The target is an Activator of Hsp90 ATPase homologue 1/2-like C-terminal domain-containing protein from Actinomycetes.

Target sequence: MTTTPSGFFQRRAEGPAVSFQRTFRAPAADVWDAITESDRLARWIGYWTGDPADGHVQFTMNAEGDENMTPARYDIRRCEPPTVLQVHTTDDFGTWDLIAELTEVEGVTTLTLSQIIDDVATIENTGPGWEYYLDRLVAAATGADPELIDFDDYYPAQQAYYLGIQQEVVDAG

Starting nanobody, numbered sequentially along the chain: QVQLVESGGGLVQAGGSLRLSCAASGFTSSYYDAAWYRQAPGKEREWVAAIYAGGGRTKYADSVKGRFTISRDNAKNTVYLQMNSLKPEDTAVYYCYVRWFGRYWGQGTQVTVSA

Structure prediction before any mutation:
Amino acid sequence: MTTTPSGFFQRRAEGPAVSFQRTFRAPAADVWDAITESDRLARWIGYWTGDPADGHVQFTMNAEGDENMTPARYDIRRCEPPTVLQVHTTDDFGTWDLIAELTEVEGVTTLTLSQIIDDVATIENTGPGWEYYLDRLVAAATGADPELIDFDDYYPAQQAYYLGIQQEVVDAG
Amino acid sequence: QVQLVESGGGLVQAGGSLRLSCAASGFTSSYYDAAWYRQAPGKEREWVAAIYAGGGRTKYADSVKGRFTISRDNAKNTVYLQMNSLKPEDTAVYYCYVRWFGRYWGQGTQVTVSA
């Protein structure tokens, strides 16, 4: 039914962050493809178009409905296959600065996804969102159906947890 | 699939009031940030007001502070813009905008303020 929220506050050189971890019984290169190849990414969150050699791509969500979707430009700040990807986008509400890091030990790859916090008030919203989307990634990577994962199992069930994380970030500030 | 439908635009004399509505459908949750933007003829689209998910924190462009109020009714999945003390320079197409992980625009509603 519900998943246990596991996002945590982390001080990083890039700034305060909320980080999420998932593990995969797979090489880092396979997990890398699931988060970077457009058709693999599309199985769990959305797809990109354009040429990464230009230093940016256009990203379109496909998991929250198809109509009225607007592509967003994501700048590629770091790309060190198969271990580090950092992307950045901004709009009038703020900045999304995301860092994906892969480490492989004894055939198990850990993905750490970190969102650098621009506005602490968004943590309550985006925390359950990332738990949901990362569970969709795990489903896609293991042959399960991401569409069977229901956001109603994440929110408001995880709200109190992420309000707690929000307070940790405020207190550290 | 997400759909945003604006309503409530029209013609109004300077000093008058209008209330715009944006009905959001296709979300399984009403937990999203929302905003109103406007675009006058020959100008770039500009941000007007925002209301954030959760506690309903709001922000306004300087040009509308004290005159416009953004609000939301989560039970109806609807975002509102109450526009008071309207001026001819408020004339524009007003667009509803919703953001969570995706970004969604409505089709717009015309507001015309006559002298």

All structures and effects on binding described here are computed predictions, not measurements.

The first design carries A34M in the binder's CDR1, where Ala34 only grazes Phe93, a loop residue of the target. The swap is predicted to be deleterious, and the starting nanobody remains the incumbent, the best design so far. The variant cannot be placed on the target with confidence. Methionine may be too large for this position, although the contacts do not establish a cause.

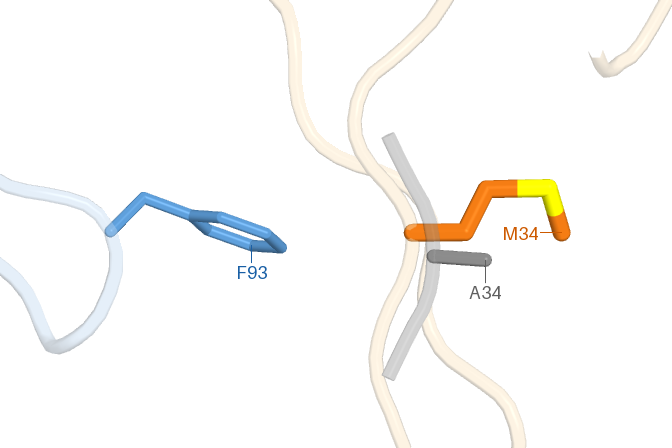
A34M beside target Phe93, with the old side chain in gray, the new one in orange and target residues in blue. Only one of the repeated predictions is pictured each time, with dashes for its possible hydrogen bonds; the text counts only contacts that most of the models share.

In CDR2, G54R replaces a glycine that makes marginal contact with Glu124 on a target helix. This design comes out ahead in the prediction and becomes the incumbent. Arg54 packs against Glu124, while binder Ser29 loses its packing on target Phe151 and binder Tyr31 its packing on Glu124. The benefit plausibly comes from having a side chain that reaches the helix, since no salt bridge appears.

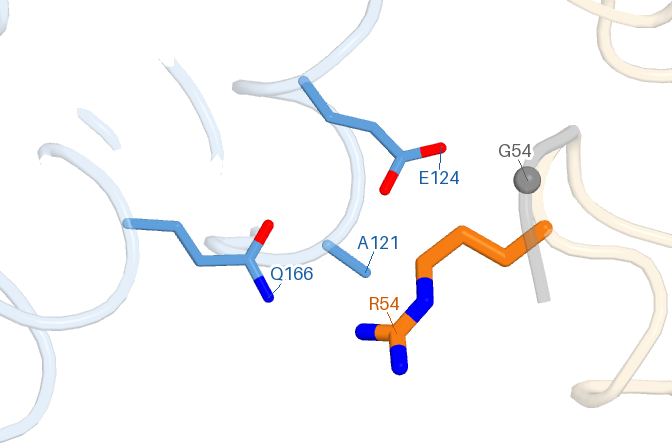
G54R with target Ala121, Glu124 and Gln166.

The next design combines A50I in CDR2 with G102S in CDR3. Ala50 packs against target Phe93, and the backbone of Gly102 hydrogen-bonds to target Glu64. The pair is predicted to be strongly harmful and is dropped. No reliable binding arrangement emerges, and this design alone cannot show which swap is responsible.

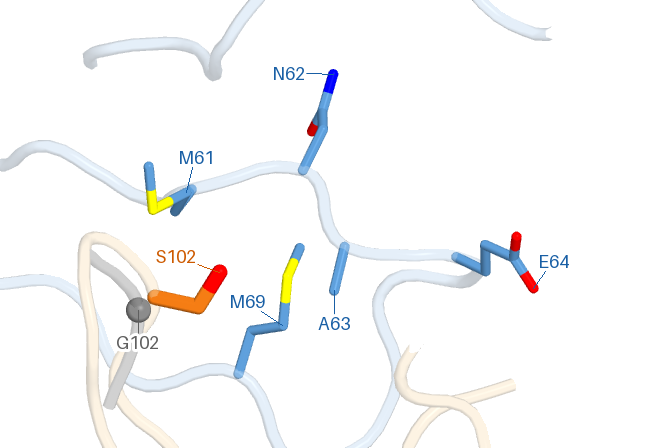
G102S in the double variant, with target Met61, Asn62, Ala63, Glu64 and Met69.

G102S is then made by itself, at the same glycine bonded to Glu64. It is predicted to weaken binding greatly, so the incumbent stands. The placement is again uncertain, and the serine is enough to account for the previous result. The loop may need a backbone conformation that favors glycine, or may lack room for a side chain.

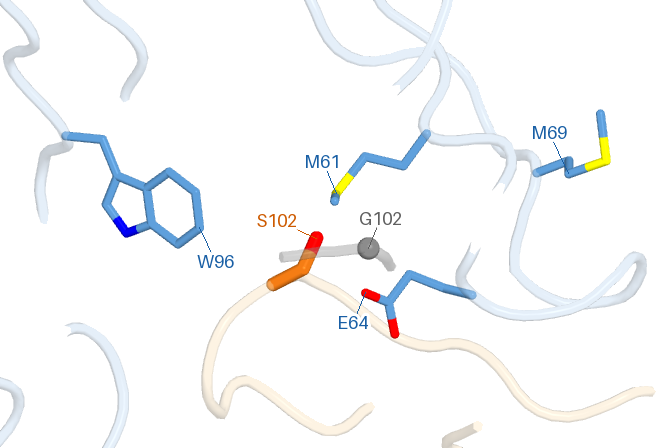
G102S with target Met61, Glu64, Met69 and Trp96.

F101L alters the neighboring CDR3 residue. Phe101 sits in a largely hydrophobic pocket formed by the target's strand residues Met61 and Trp96 and helix residues Thr126, Gly129, Trp130 and Tyr133. The variant falls far behind in the prediction and is discarded. It has no dependable modelled position on the target. Leucine is hydrophobic too, but probably cannot fill this aromatic-lined pocket as a broad, flat ring does.

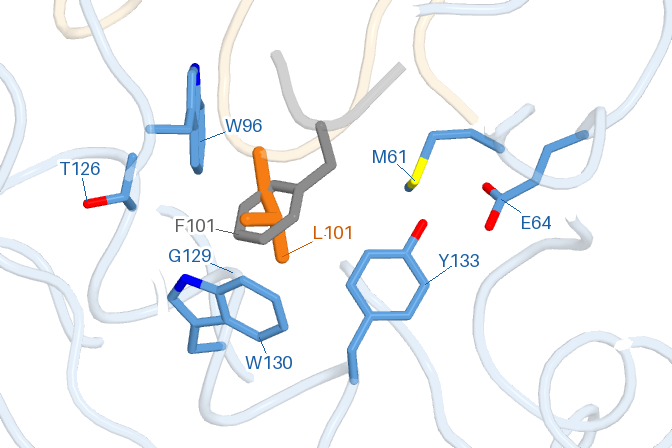
F101L with target Met61, Glu64, Trp96, Thr126, Gly129, Trp130 and Tyr133.

D33N in CDR1 and R54S in CDR2 are introduced together. Asp33 lies against target Phe93, and Arg54 against target Glu124. The combination is predicted to be beneficial, and both swaps enter the incumbent. Asn33 keeps the Phe93 contact without carrying a charge. Ser54 still packs on Glu124, bonds to it through its own backbone, and adds a hydrogen bond to the backbone of target Ala121. Elsewhere, binder Arg103 trades its salt bridge with target Asp91 for a hydrogen bond to the Thr90 backbone. Either swap could supply the gain.

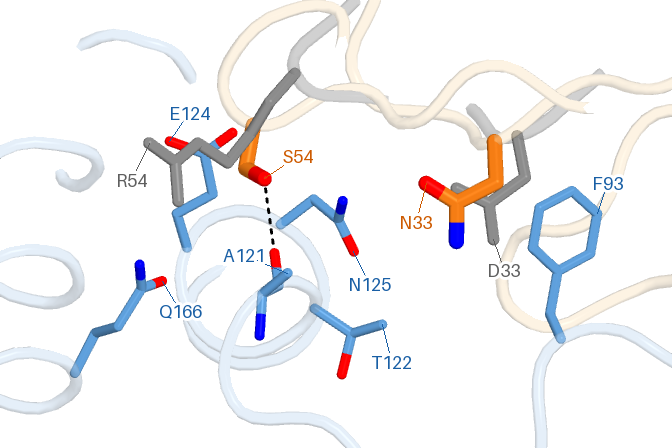
R54S and D33N with target Phe93, Ala121, Thr122, Glu124, Asn125 and Gln166.

On this background, G102S again replaces the glycine whose backbone bonds to target Glu64. The prediction is strongly deleterious, and Gly102 stays. The complex once more lacks a trustworthy arrangement, suggesting that the changes in the other loops do not relieve the constraint on CDR3.

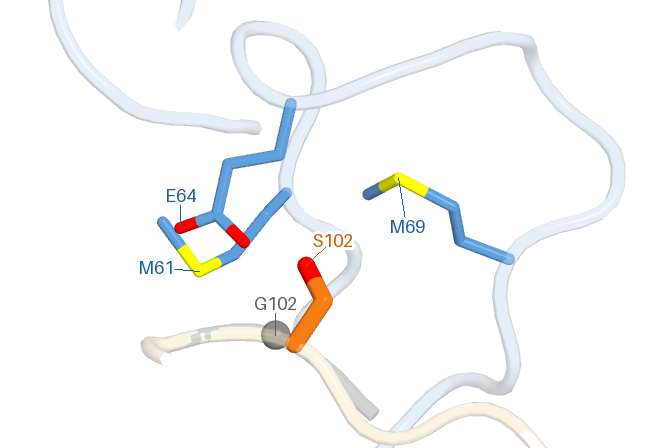
G102S on the Asn33 and Ser54 background, with target Met61, Glu64 and Met69.

G102A puts a methyl group at the same Glu64-bonded position. It is predicted to be very harmful and is not retained. Ala102 packs against target Met61 and Met69, but the backbone bond to Glu64 is absent. Hydrogen bonds from binder Tyr31 to target Asn125 and from binder Tyr97 to target Asp91 also disappear. Because alanine and serine both fare poorly, the likely problem is having any side chain here.

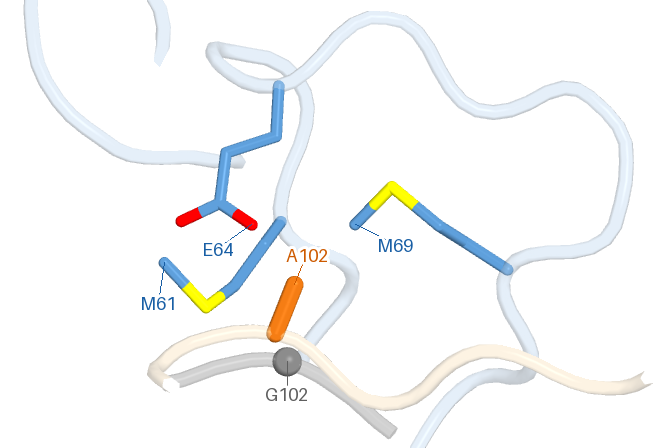
G102A with target Met61, Glu64 and Met69.

A50I is now made alone, enlarging the CDR2 alanine that rests on target Phe93. The swap is predicted to strengthen binding and joins the incumbent. Ile50 keeps the Phe93 contact, framework Trp47 now packs on target Asp92, and binder Tyr31 packs on target Asn125, although hydrogen bonds are lost at binder Ser54, Trp100 and Arg103. The larger hydrophobic side chain probably covers the phenyl ring more fully, a benefit that G102S would have masked in the earlier pair.

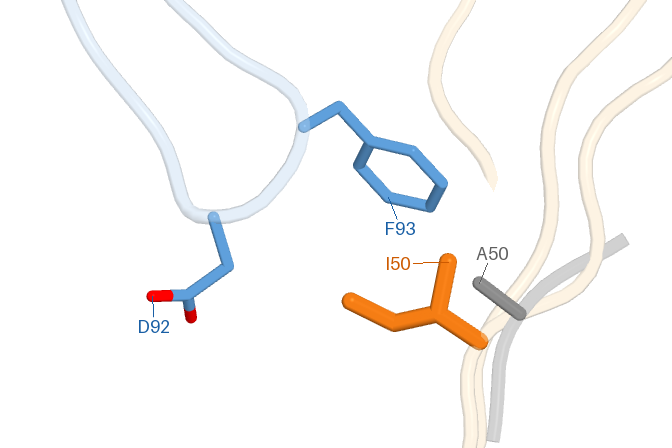
A50I with target Asp92 and Phe93.

With Ile50 in place, G102S is tested where Gly102 now only brushes target Met61 and Met69. The design comes out behind in the prediction, and the incumbent is unchanged. Ser102 packs on both methionines and binder Arg103 regains its salt bridge, but binder Tyr97 loses its hydrogen bond to Asp91 and Arg99 its packing there. As this glycine has no backbone bond to Glu64 to lose, loop shape seems a better general explanation for the glycine preference.

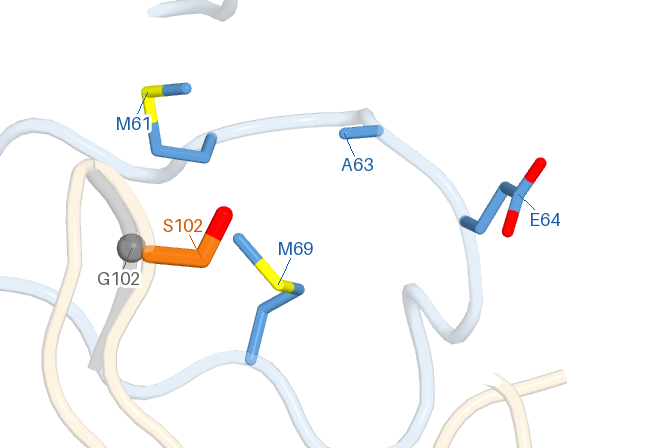
G102S on the Ile50 background, with target Met61, Ala63, Glu64 and Met69.

T28K changes a CDR1 threonine that packs against and hydrogen-bonds to Asp152 on a target helix. The swap is predicted to be harmful and is set aside. Despite their opposite charges, Lys28 hardly reaches Asp152, and binder Tyr31 loses its bond and packing with target Asn125. A short hydroxyl-bearing side chain appears to meet this aspartate better than a long, flexible one.

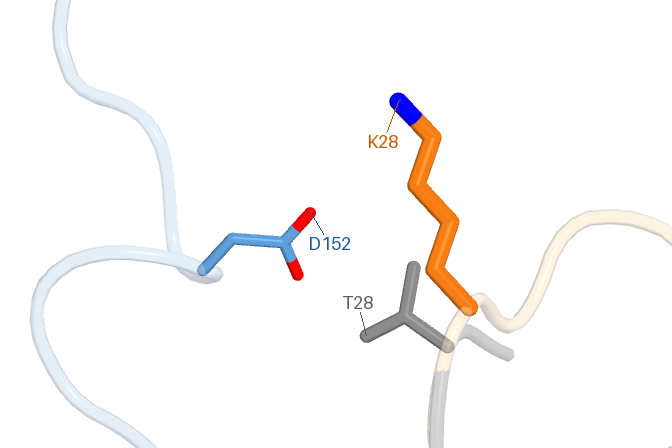
T28K with target Asp152.

Nearby, S30G removes the side chain of a CDR1 serine that has no persistent contact with the target. The predicted effect is deleterious, so Ser30 is kept. The Gly30 backbone bonds to target Tyr155, and binder Ala53 and Trp100 pack on target Asn125, but the Ser54 bond to Ala121 and the Tyr97 bond to Asp91 are lost. Glycine may loosen the loop, though these mixed changes give no clear explanation.

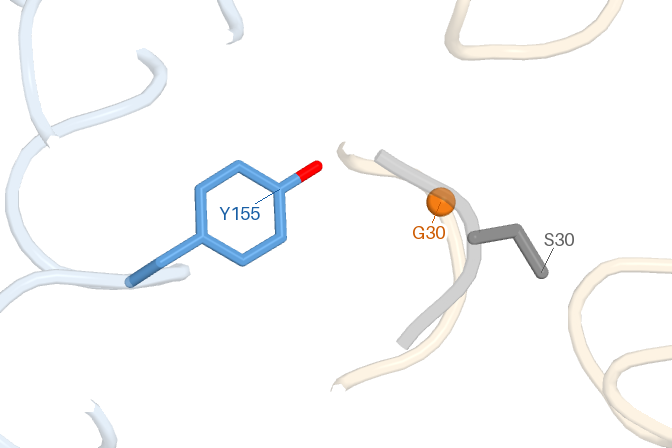
S30G with target Tyr155.

N33D restores the original aspartate where binder Asn33 packs on target Phe93. The reversion is predicted to weaken binding, and the incumbent retains asparagine. Asp33 still touches Phe93, and binder Tyr52 and Lys59 gain bonds to the backbone of that target loop, but Tyr97 loses its bond to Asp91 and Arg103 its bond to Thr89. A neutral amide probably suits a site beside an aromatic ring and the acidic Asp91 and Asp92. This isolates a predicted benefit for Asn33, while the separate effect of R54S remains unknown.

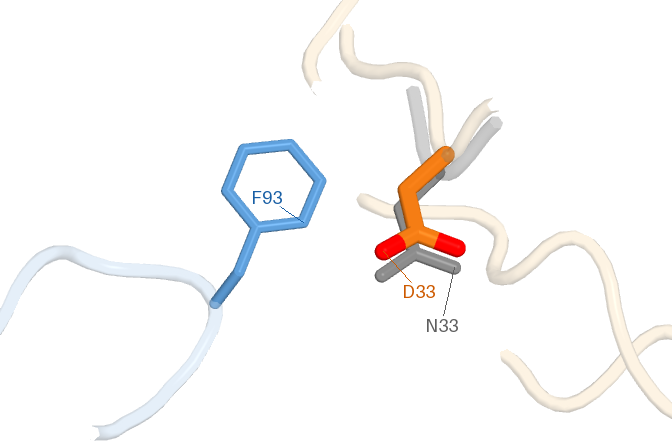
N33D with target Phe93.

S29L places a larger, hydrophobic residue where CDR1 Ser29 packs against target Tyr155. This design finishes behind the incumbent in the prediction and is not carried forward. Leu29 makes no lasting target contact. Binder Tyr31 gains a hydrogen bond to Asp152 while Thr28 loses its own, which suggests that CDR1 rearranges to accommodate the leucine.

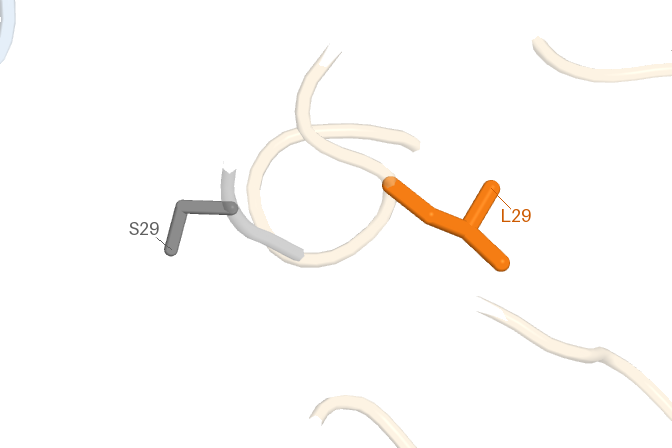
S29L, with the old binder superimposed on the new pose and no target residue close enough to be drawn.

R99K alters a CDR3 arginine that forms a salt bridge with target Asp91 and packs on Asp91, Phe93 and Trp96. It is predicted to be harmful, and Arg99 stays. Lys99 preserves the salt bridge and the Phe93 contact but no longer reaches Trp96, and the Tyr97 bond to Asp91 and Arg103 bond to Thr89 are lost. Charge alone seems insufficient, as arginine's flat guanidinium group can also lie against aromatic rings.

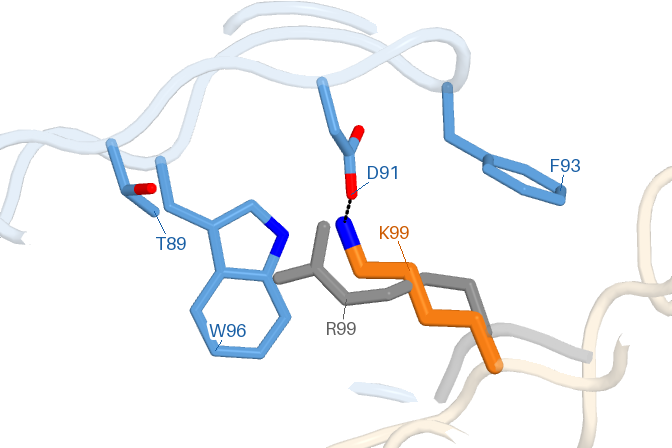
R99K with target Thr89, Asp91, Phe93 and Trp96.

The best design overall carries D33N, A50I and G54S relative to the start. It comes out far ahead of the starting nanobody in the prediction, and its interface is modelled with moderate confidence.

Final sequence: QVQLVESGGGLVQAGGSLRLSCAASGFTSSYYNAAWYRQAPGKEREWVAIIYASGGRTKYADSVKGRFTISRDNAKNTVYLQMNSLKPEDTAVYYCYVRWFGRYWGQGTQVTVSA

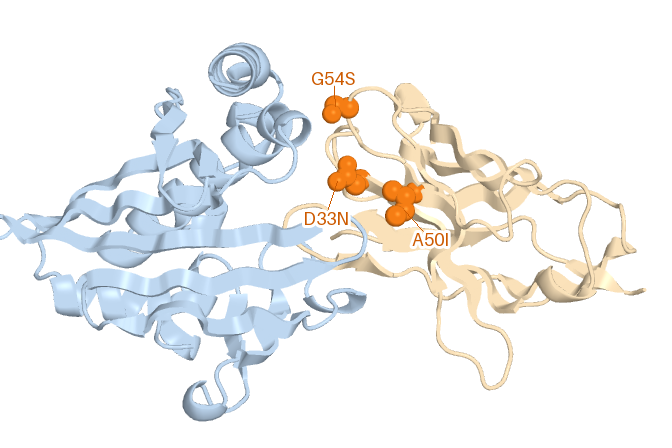
The final complex, with the target in pale blue, the binder in pale orange and side chains that differ from the start as orange spheres.

Against this target, the predictions favor an aromatic ring at binder position 101 in the pocket lined by Met61, Trp96, Trp130 and Tyr133, followed by glycine at 102. Around target Phe93, they favor a larger hydrophobic residue at 50, a neutral amide at 33, and an arginine at 99 that both pairs with Asp91 and reaches Trp96. Small polar residues suit the edges, with Thr28 at target Asp152, Ser29 at Tyr155 and Ser54 at Ala121 and Glu124. Binder Tyr31, Tyr37, Tyr52, Arg57, Tyr97, Trp100, Arg103, Tyr104 and Trp105 also support the modelled interface, but none is varied here. The predictions disfavor a side chain at 102, leucine at 101, negative charge at 33, lysine at 28 or 99, added bulk at 29 or 34, and glycine at 30, even where such a swap creates new contacts.